# Design review: a minibinder for biotin carboxyl carrier protein

The target was the biotin carboxyl carrier protein of acetyl-CoA carboxylase from *Lactiplantibacillus fabifermentans*.

Target sequence: MGLNMTAINAQSLQDVLTAFDASSAQQLDLKTNAFEIHLDKTAGEIATNTPTATQSIMPEKTNDTATETNQQDIKAPLVGIAYLAPKPGAAPFVQVGDIIKVGQTVAVIEAMKLINEVPSTVAGKVTRIIVTDETLVEFGAPLIEVEVTS

Starting binder: GPSISAAELEALIQAALEKNRPAFEEYIKQNPEAIKKLMKENAEEGRERALRILEKYGPNNPAALGYVAQFLYFLEWAKSQ

Backbone model:
């Protein structure tokens, strides 16, 4: 019997929002039990000199017929923050033009201390790094585009 | 800045939960002891991180909603163990 959890109830959500108000909230105005959230990010902190505040631009209209008929995407195995390098300042796992092999780590996804290495499921040439480093991704989000060569 | 009522946020998180439930179930199926340990040892830290993600990316970002839904689902699952 698989786990059949009903929808998350209001108490669990209230616990999340209440803890935010109690700890280090910078501008998330939590209200009481009948809570109301005002997301006025004033502290949008920081990436002043390096990584841009990454806008998720979705300019996905490159629709070239058959230019890359053997393309496959390597996708996020869970929701979390994607990292393209093993450590801040380190070289990325892969770059456009690299030849990669099945099982080769191409990114990691972090969620609540769980580090998930993302191994390539194909061998081929990296044609595009789709995800921006240090960016929150959904399950199944495409991270890296690969032209399969074997 | 933009604001959202608690009822609207709850509905968005509920929708993200339903959208992602198969993926959450599969991940737990493959990592049950790690999730159980994580939630039992780090529920408060996980809660705080989920709220910071929602604050940083906003309640209309599907990945942020999914992150919060993922945390809540893992927490509720771990409590039932």
């Amino acid at each position: 019997m698989g786990l059949n959890m009903t929808a998350i109830n209001a108490q669990s959500l209230q616990d999340v929002l209440t803890a935010f108000d109690a700890s280090s909230a910078q501008q998330l105005d939590l209200k009481t039990n009948a809570f109301e959230i005002h997301l006025d990010k004033t502290a949008g902190e920081i990436a002043t000199n390096t990584p841009t505040a990454t806008q998720s631009i979705m300019p996905e209209k490159t629709n070239d017929t058959a230019t890359e008929t053997n393309q496959q995407d390597i996708k996020a195995p869970l929701v979390g923050i994607a990292y393209l390098a093993p450590k801040p300042g380190a070289a990325p796992f892969v770059q456009v033009g690299d030849i990669i092999k099945v099982g080769q780590t191409v990114a990691v996804i972090e969620a609540m201390k769980l580090i998930n290495e993302v191994p390539s499921t194909v061998a081929g040439k990296v044609t595009r790094i789709i995800v921006t480093d240090e960016t929150l991704v959904e399950f199944g989000a495409p991270l890296i585009e690969v032209e399969v060569t074997s | 800045g933009p604001s959202i009522s608690a009822a609207e946020l709850e509905a968005l998180i509920q929708a993200a939960l339903e959208k992602n439930r198969p993926a959450f179930e599969e991940y737990i199926k493959q990592n049950p002891e790690a999730i159980k340990k994580l939630m039992k040892e780090n529920a408060e830290e996980g809660r705080e991180r989920a709220l910071r993600i929602l604050e940083k990316y906003g309640p209309n970002n599907p990945a942020a909603l999914g992150y919060v839904a993922q945390f809540l689902y893992f927490l509720e699952w771990a409590k039932s163990q």

All structures were computed rather than measured, and each change in binding reflects how a prediction model judged that variant's interface.

## Step 1: tyrosine 27 to phenylalanine

Mutating tyrosine 27 to phenylalanine in the binder's first helix left computed binding about level, so the starting design remained the incumbent. Tyr27 had packed against target Leu78, Leu114 and Asn116 and hydrogen-bonded to Asn116. In a shifted pose, phenylalanine lost that bond and the Leu114 contact, suggesting that the hydroxyl was dispensable here.

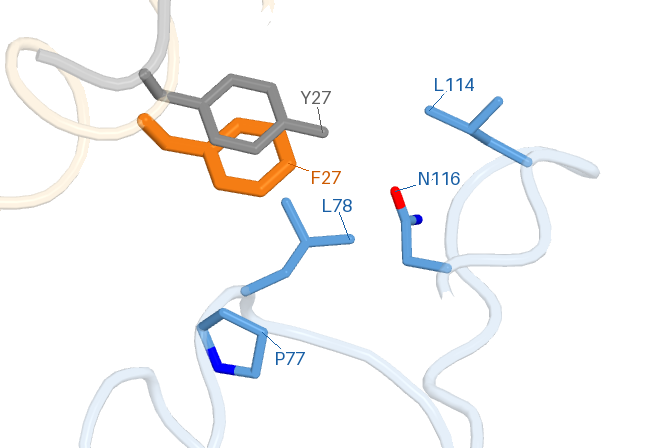
Tyrosine 27 to phenylalanine beside target Leu78, Leu114 and Asn116, with the old side chain gray, the new one orange and target residues blue. These views use one predicted model apiece and draw its polar contacts as dashes; the text counts only contacts that most of the models share.

## Step 2: leucine 9 to valine, leucine 17 to phenylalanine, lysine 19 to tyrosine

These first-helix mutations together made little difference to predicted binding and were dropped. As the binder moved, its residue 9 exchanged target Ile37 for Leu17, while its residue 17 still had no steady partner. Binder Tyr19 replaced a salt bridge to target Glu138 with packing on Glu138 and Phe139 and a hydrogen bond to the latter's backbone.

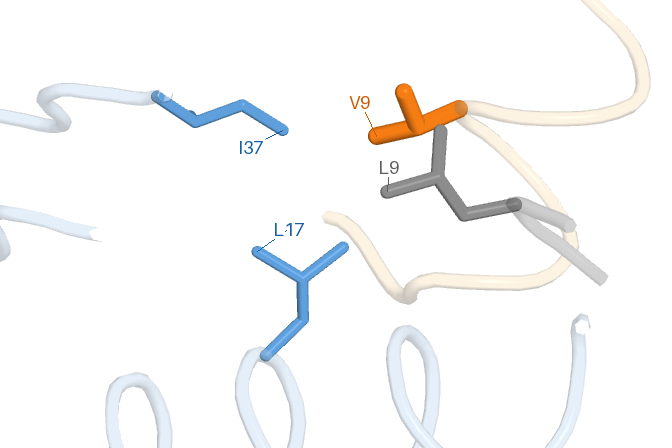
Leucine 9 to valine, with target Leu17 and Ile37.

## Step 3: arginine 49 to lysine

Arginine 49 to lysine, in the second helix, gave an equally good predicted binder, and the incumbent stayed. Lysine preserved the positive charge and the salt bridge to target Glu110. The pose changed, bringing binder Ile13 and Leu72 against target Leu13 without evident benefit.

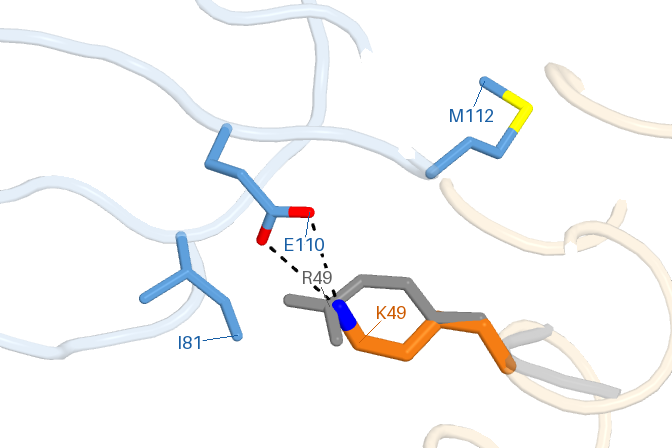
Arginine 49 to lysine near target Ile81, Glu110 and Met112, with the old binder overlaid on the new pose.

## Step 4: leucine 38 to phenylalanine

Computed binding hardly moved with leucine 38 to phenylalanine, which was set aside. This second-helix leucine had touched target Met112 and Leu114. The bulkier ring, in an altered pose, reached only Met112.

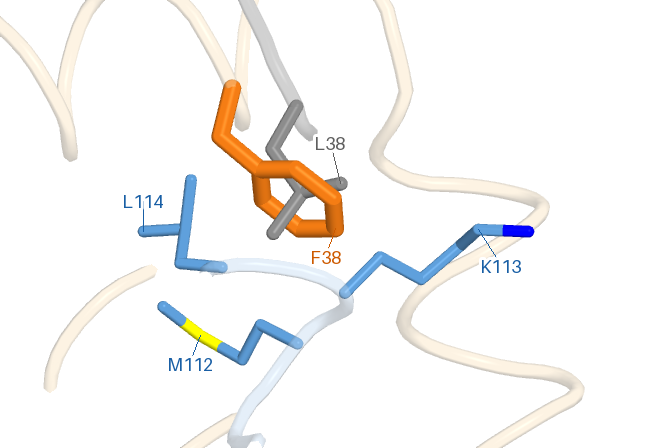
Leucine 38 to phenylalanine beside target Met112, Lys113 and Leu114.

## Step 5: leucine 51 to phenylalanine, proline 62 to aspartate

This pair was predicted neither to stabilize nor to destabilize the complex and was not kept. With the binder repositioned, second-helix residue 51 left target Val16 for Phe20 and Leu28. In the third helix, Pro62 had grazed target Glu138, and aspartate put a like charge beside it. Repulsion may have offset useful packing, but neither mutation was tested alone.

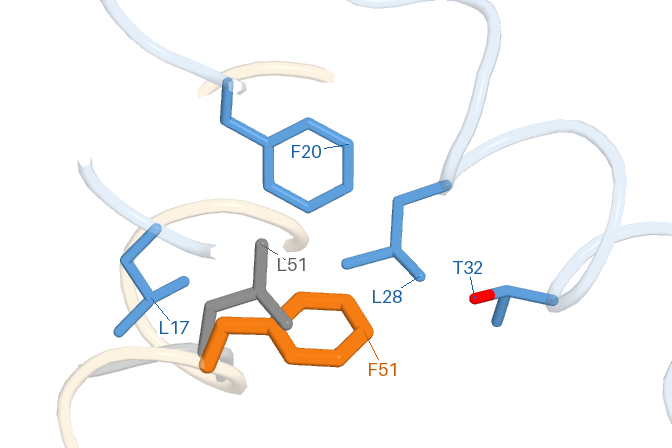
Leucine 51 to phenylalanine near target Phe20 and Leu28, with the old binder overlaid on the new pose.

## Step 6: isoleucine 4 to valine, alanine 6 to proline, tyrosine 27 to leucine

These mutations were predicted to destabilize the complex severely and were rejected. The variant could not be placed reliably on the target. Binder Ile4, in a loop, and Ala6, in the first helix, had made no steady contacts. That made the loss of the ring facing target Leu78, Leu114 and Asn116 the likeliest cause, though unproven.

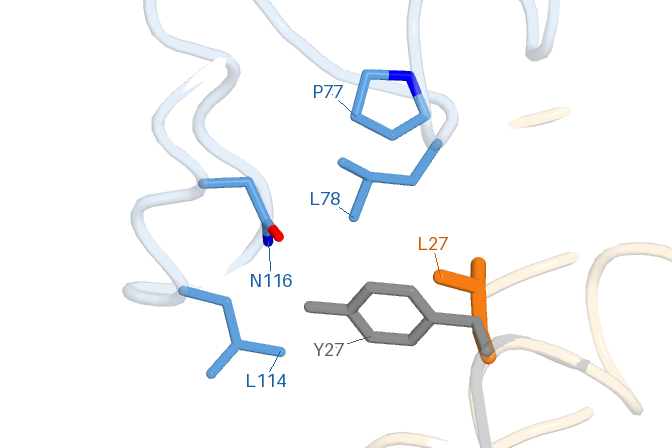
Tyrosine 27 to leucine near target Leu78, Leu114 and Asn116, with the variant overlaid on the earlier pose.

## Step 7: glutamine 14 to histidine, tyrosine 27 to aspartate

These first-helix mutations made a far poorer predicted binder, leaving the incumbent in place. No trustworthy pose emerged. Binder Gln14 had rested on target Ala7, so its replacement may have mattered, but a short, charged aspartate at 27 seemed especially ill suited to the target's two leucines.

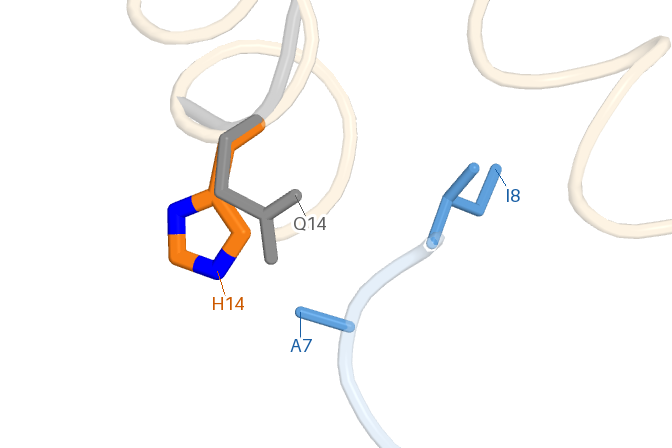
Glutamine 14 to histidine near target Ala7 and Ile8, with the variant overlaid on the earlier pose.

## Step 8: leucine 72 to asparagine

Leucine 72 to asparagine, in the third helix, was predicted to boost binding and gave a new incumbent. Leucine had lacked a steady partner, whereas asparagine packed on target Ala7 and Ile8 and hydrogen-bonded to the Ile8 backbone. Its amide plausibly anchored this loop, where backbone groups were available for bonding. The pose also shifted, adding contacts from binder Ala6, Leu51 and Pro62 to target Gln14, Ile8 and Glu138, respectively.

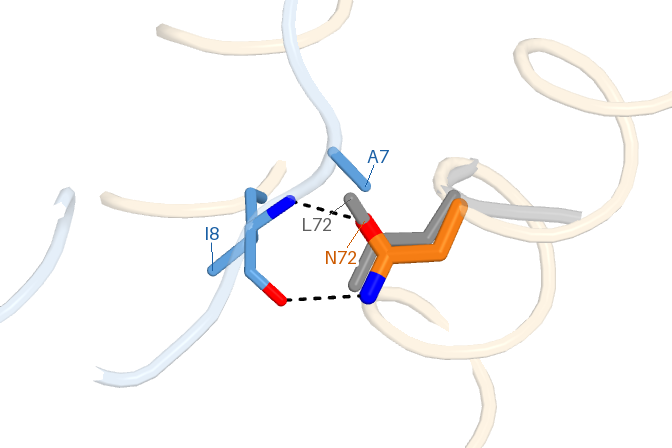
Leucine 72 to asparagine beside target Ala7 and Ile8, with the old binder overlaid on the new pose.

## Step 9: glutamate 55 to valine

Glutamate 55 to valine left predicted binding essentially unchanged and was dropped. Neither side chain at this second-helix position held a target contact. The binder shifted, parting its Pro62 from target Glu138 and its Ala63 from target Val137 at no apparent cost.

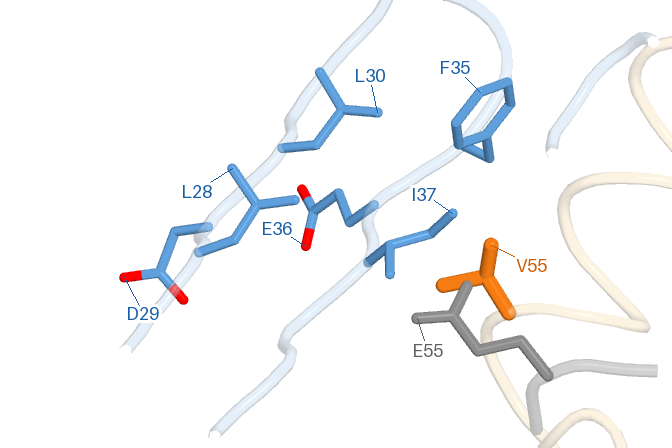
Glutamate 55 to valine, with target residues including Leu28, Phe35 and Ile37.

## Step 10: glutamate 44 to leucine, glycine 66 to alanine, glutamine 70 to methionine

Computed binding went up with these mutations, and all three joined the incumbent. Second-helix Leu44 packed on target Met5, as glutamate had. In the third helix, Ala66 settled against target Val79, which glycine had only brushed. Binder Met70 gave up glutamine's hydrogen bond to the Val79 backbone but extended its packing from Val79 to target Leu78, Ala111 and Met112.

The adjusted pose also brought binder Tyr27 onto target Leu114 and binder Leu51 onto target Val16. Fuller coverage of nonpolar surface probably explained the gain, though no single mutation could be credited.

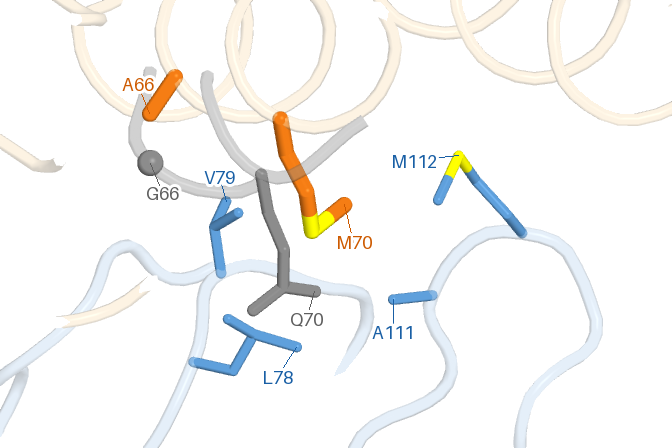
Glutamine 70 to methionine and glycine 66 to alanine, with target Leu78, Val79, Ala111 and Met112.

## Step 11: leucine 9 to valine, asparagine 20 to isoleucine, arginine 47 to tryptophan

This combination was predicted to diminish binding sharply and was discarded. No dependable pose remained. In the first helix, binder Leu9 had packed on target Leu13, and binder Asn20 had skimmed target Phe139. Second-helix Arg47 had lain against target Ile8. Since valine 9 had been tolerated in step 2, albeit in another setting, crowding by the rigid tryptophan was one plausible cause.

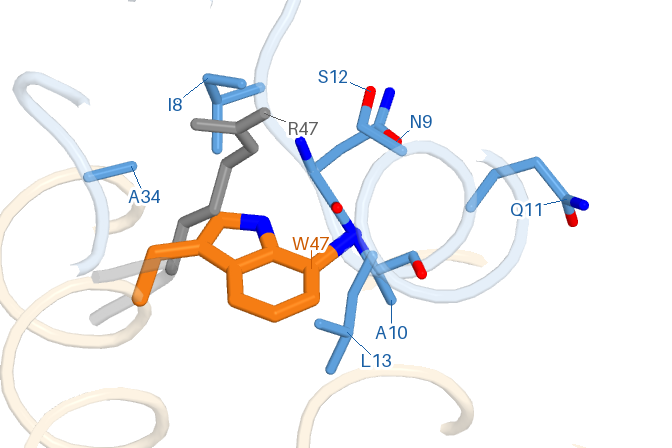
Arginine 47 to tryptophan, with target residues including Ile8, Ser12 and Leu13.

## Step 12: alanine 7 to valine, alanine 23 to proline

These first-helix mutations yielded a better predicted binder, which became the incumbent. Binder Val7 gained only a glancing touch on target Ala10, and Pro23 packed on target Phe139 as alanine had. Elsewhere, binder Ala43 picked up target Gly2. These small contact changes did not clearly explain the improvement.

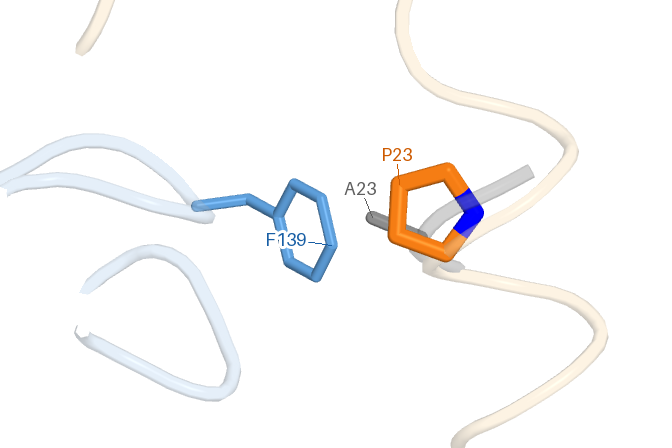
Alanine 23 to proline beside target Phe139.

## Step 13: alanine 6 to proline

Alone, alanine 6 to proline had no clear effect on computed binding and was not adopted. Proline kept target Ala10 and Gln14 and traded Leu13 for Leu17, while binder Ala43 and Lys79 lost their holds on target Gly2 and Met5. This tolerance, although in a later design, pointed away from proline as the cause in step 6.

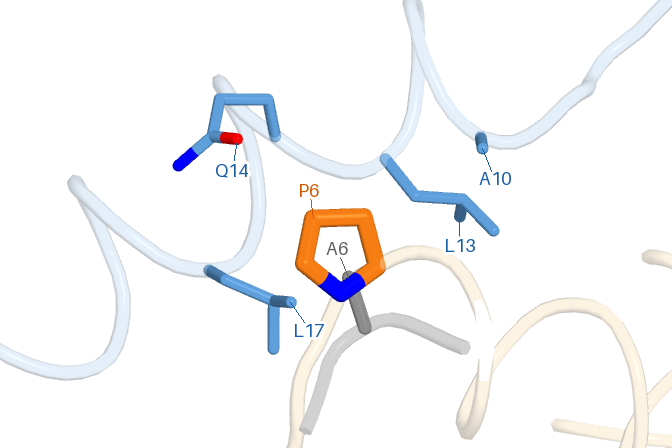
Alanine 6 to proline beside target Ala10, Leu13, Gln14 and Leu17.

## Step 14: alanine 6 to proline, glycine 46 to leucine, arginine 49 to glutamate

Predicted binding held steady with this trio, so the incumbent stood. Binder Pro6 behaved as before. In the second helix, Leu46 packed on target Met112 and Lys113, where glycine had just grazed Met112. Reversing the charge at binder position 49 removed the salt bridge to target Glu110. Either that bridge contributed little or the new packing compensated.

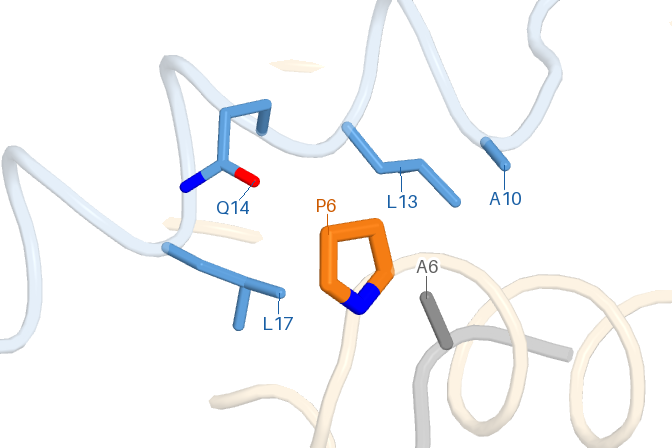
Alanine 6 to proline in the triple variant, with target Ala10, Leu13, Gln14 and Leu17.

## Step 15: tyrosine 27 to phenylalanine, arginine 47 to lysine, asparagine 61 to histidine

Computed binding went down with these mutations, and none was retained. Binder Phe27 kept its packing but lost the hydrogen bond to target Asn116. Binder Lys47 held target Ile8 and the Thr6 backbone, but lost arginine's packing on Met5 and hydrogen bond to Ser12. Binder loop residue 61 remained marginal to target Leu136.

Given the tolerance of phenylalanine in step 1, losing arginine's broader bonding was a reasonable suspect. However, binder Ile53 and Tyr57 also slipped off target Ile81.

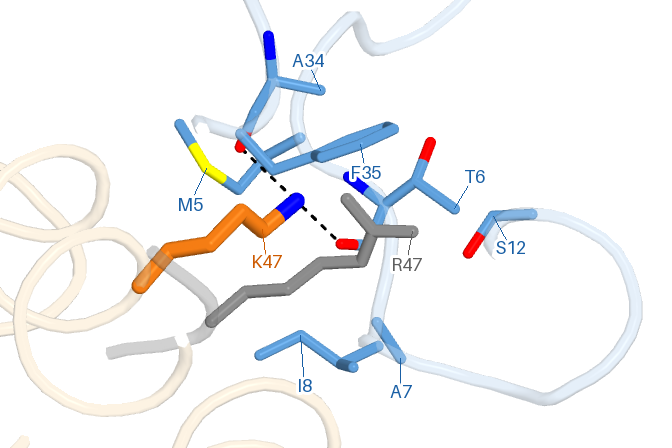
Arginine 47 to lysine, with target residues including Met5, Thr6, Ile8 and Ser12.

## Step 16: alanine 43 to arginine, tyrosine 57 to lysine, alanine 64 to aspartate

These mutations were predicted to destabilize the complex greatly and were rejected. In the second helix, Ala43 had packed on target Gly2 and Met5, and Tyr57 on target Ile81 and Leu136. Neither replacement kept a steady contact. Third-helix residue 64 still only skirted target Leu136. The pose shifted, and the binder's first helix lost contacts with target Asn9, Ala10 and Leu13. Placing charges against nonpolar surface probably did the damage.

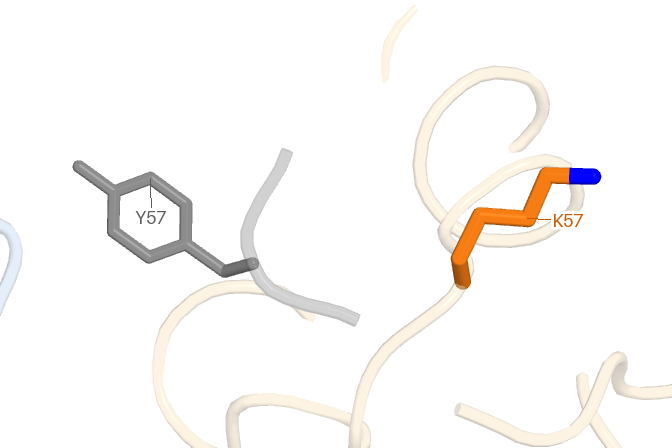
Tyrosine 57 to lysine, with the old binder overlaid on the new pose and no target residue near enough to draw.

## The final design

The best design, from step 12, was a far better predicted binder than the start and had a confidently modelled interface. It carried Val7, Pro23, Leu44, Ala66, Met70 and Asn72.

Final binder: GPSISAVELEALIQAALEKNRPPFEEYIKQNPEAIKKLMKENALEGRERALRILEKYGPNNPAALAYVAMFNYFLEWAKSQ

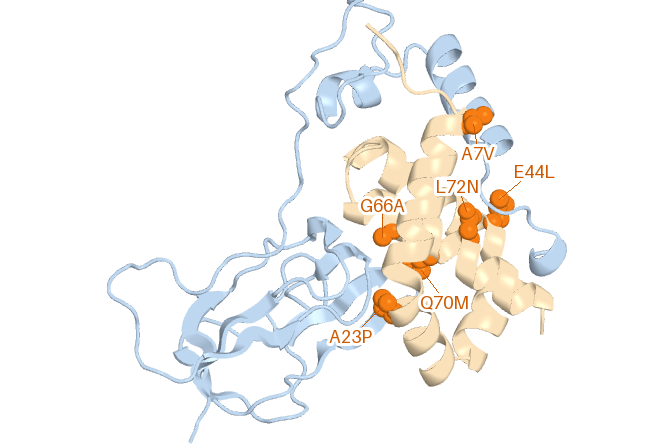
The final complex, with the target pale blue, the binder pale orange and side chains differing from the start as orange spheres.

## What the predictions favor

The predictions favored nonpolar coverage of target Leu78, Val79, Ala111, Met112 and Leu114. The binder supplied it through an aromatic ring at 27, a small residue at 66, methionine at 70, and Leu38, Tyr67, Phe71 and Phe74. Binder Ile53 and Tyr57 covered target Ile81 and Leu136, and binder Pro23 met target Phe139.

Along the target's N-terminal loop, the predictions favored hydrogen bonding supported by packing: asparagine at binder position 72, arginine at 47, and nonpolar residues at 43 and 44. Only Asn72 was shown to improve predicted binding by itself. The salt bridges from binder positions 19 and 49 appeared replaceable.

The changes to avoid, all inferred from combined mutations, were removing the ring at binder position 27, replacing Arg47, and introducing charges at 43, 57 and 64.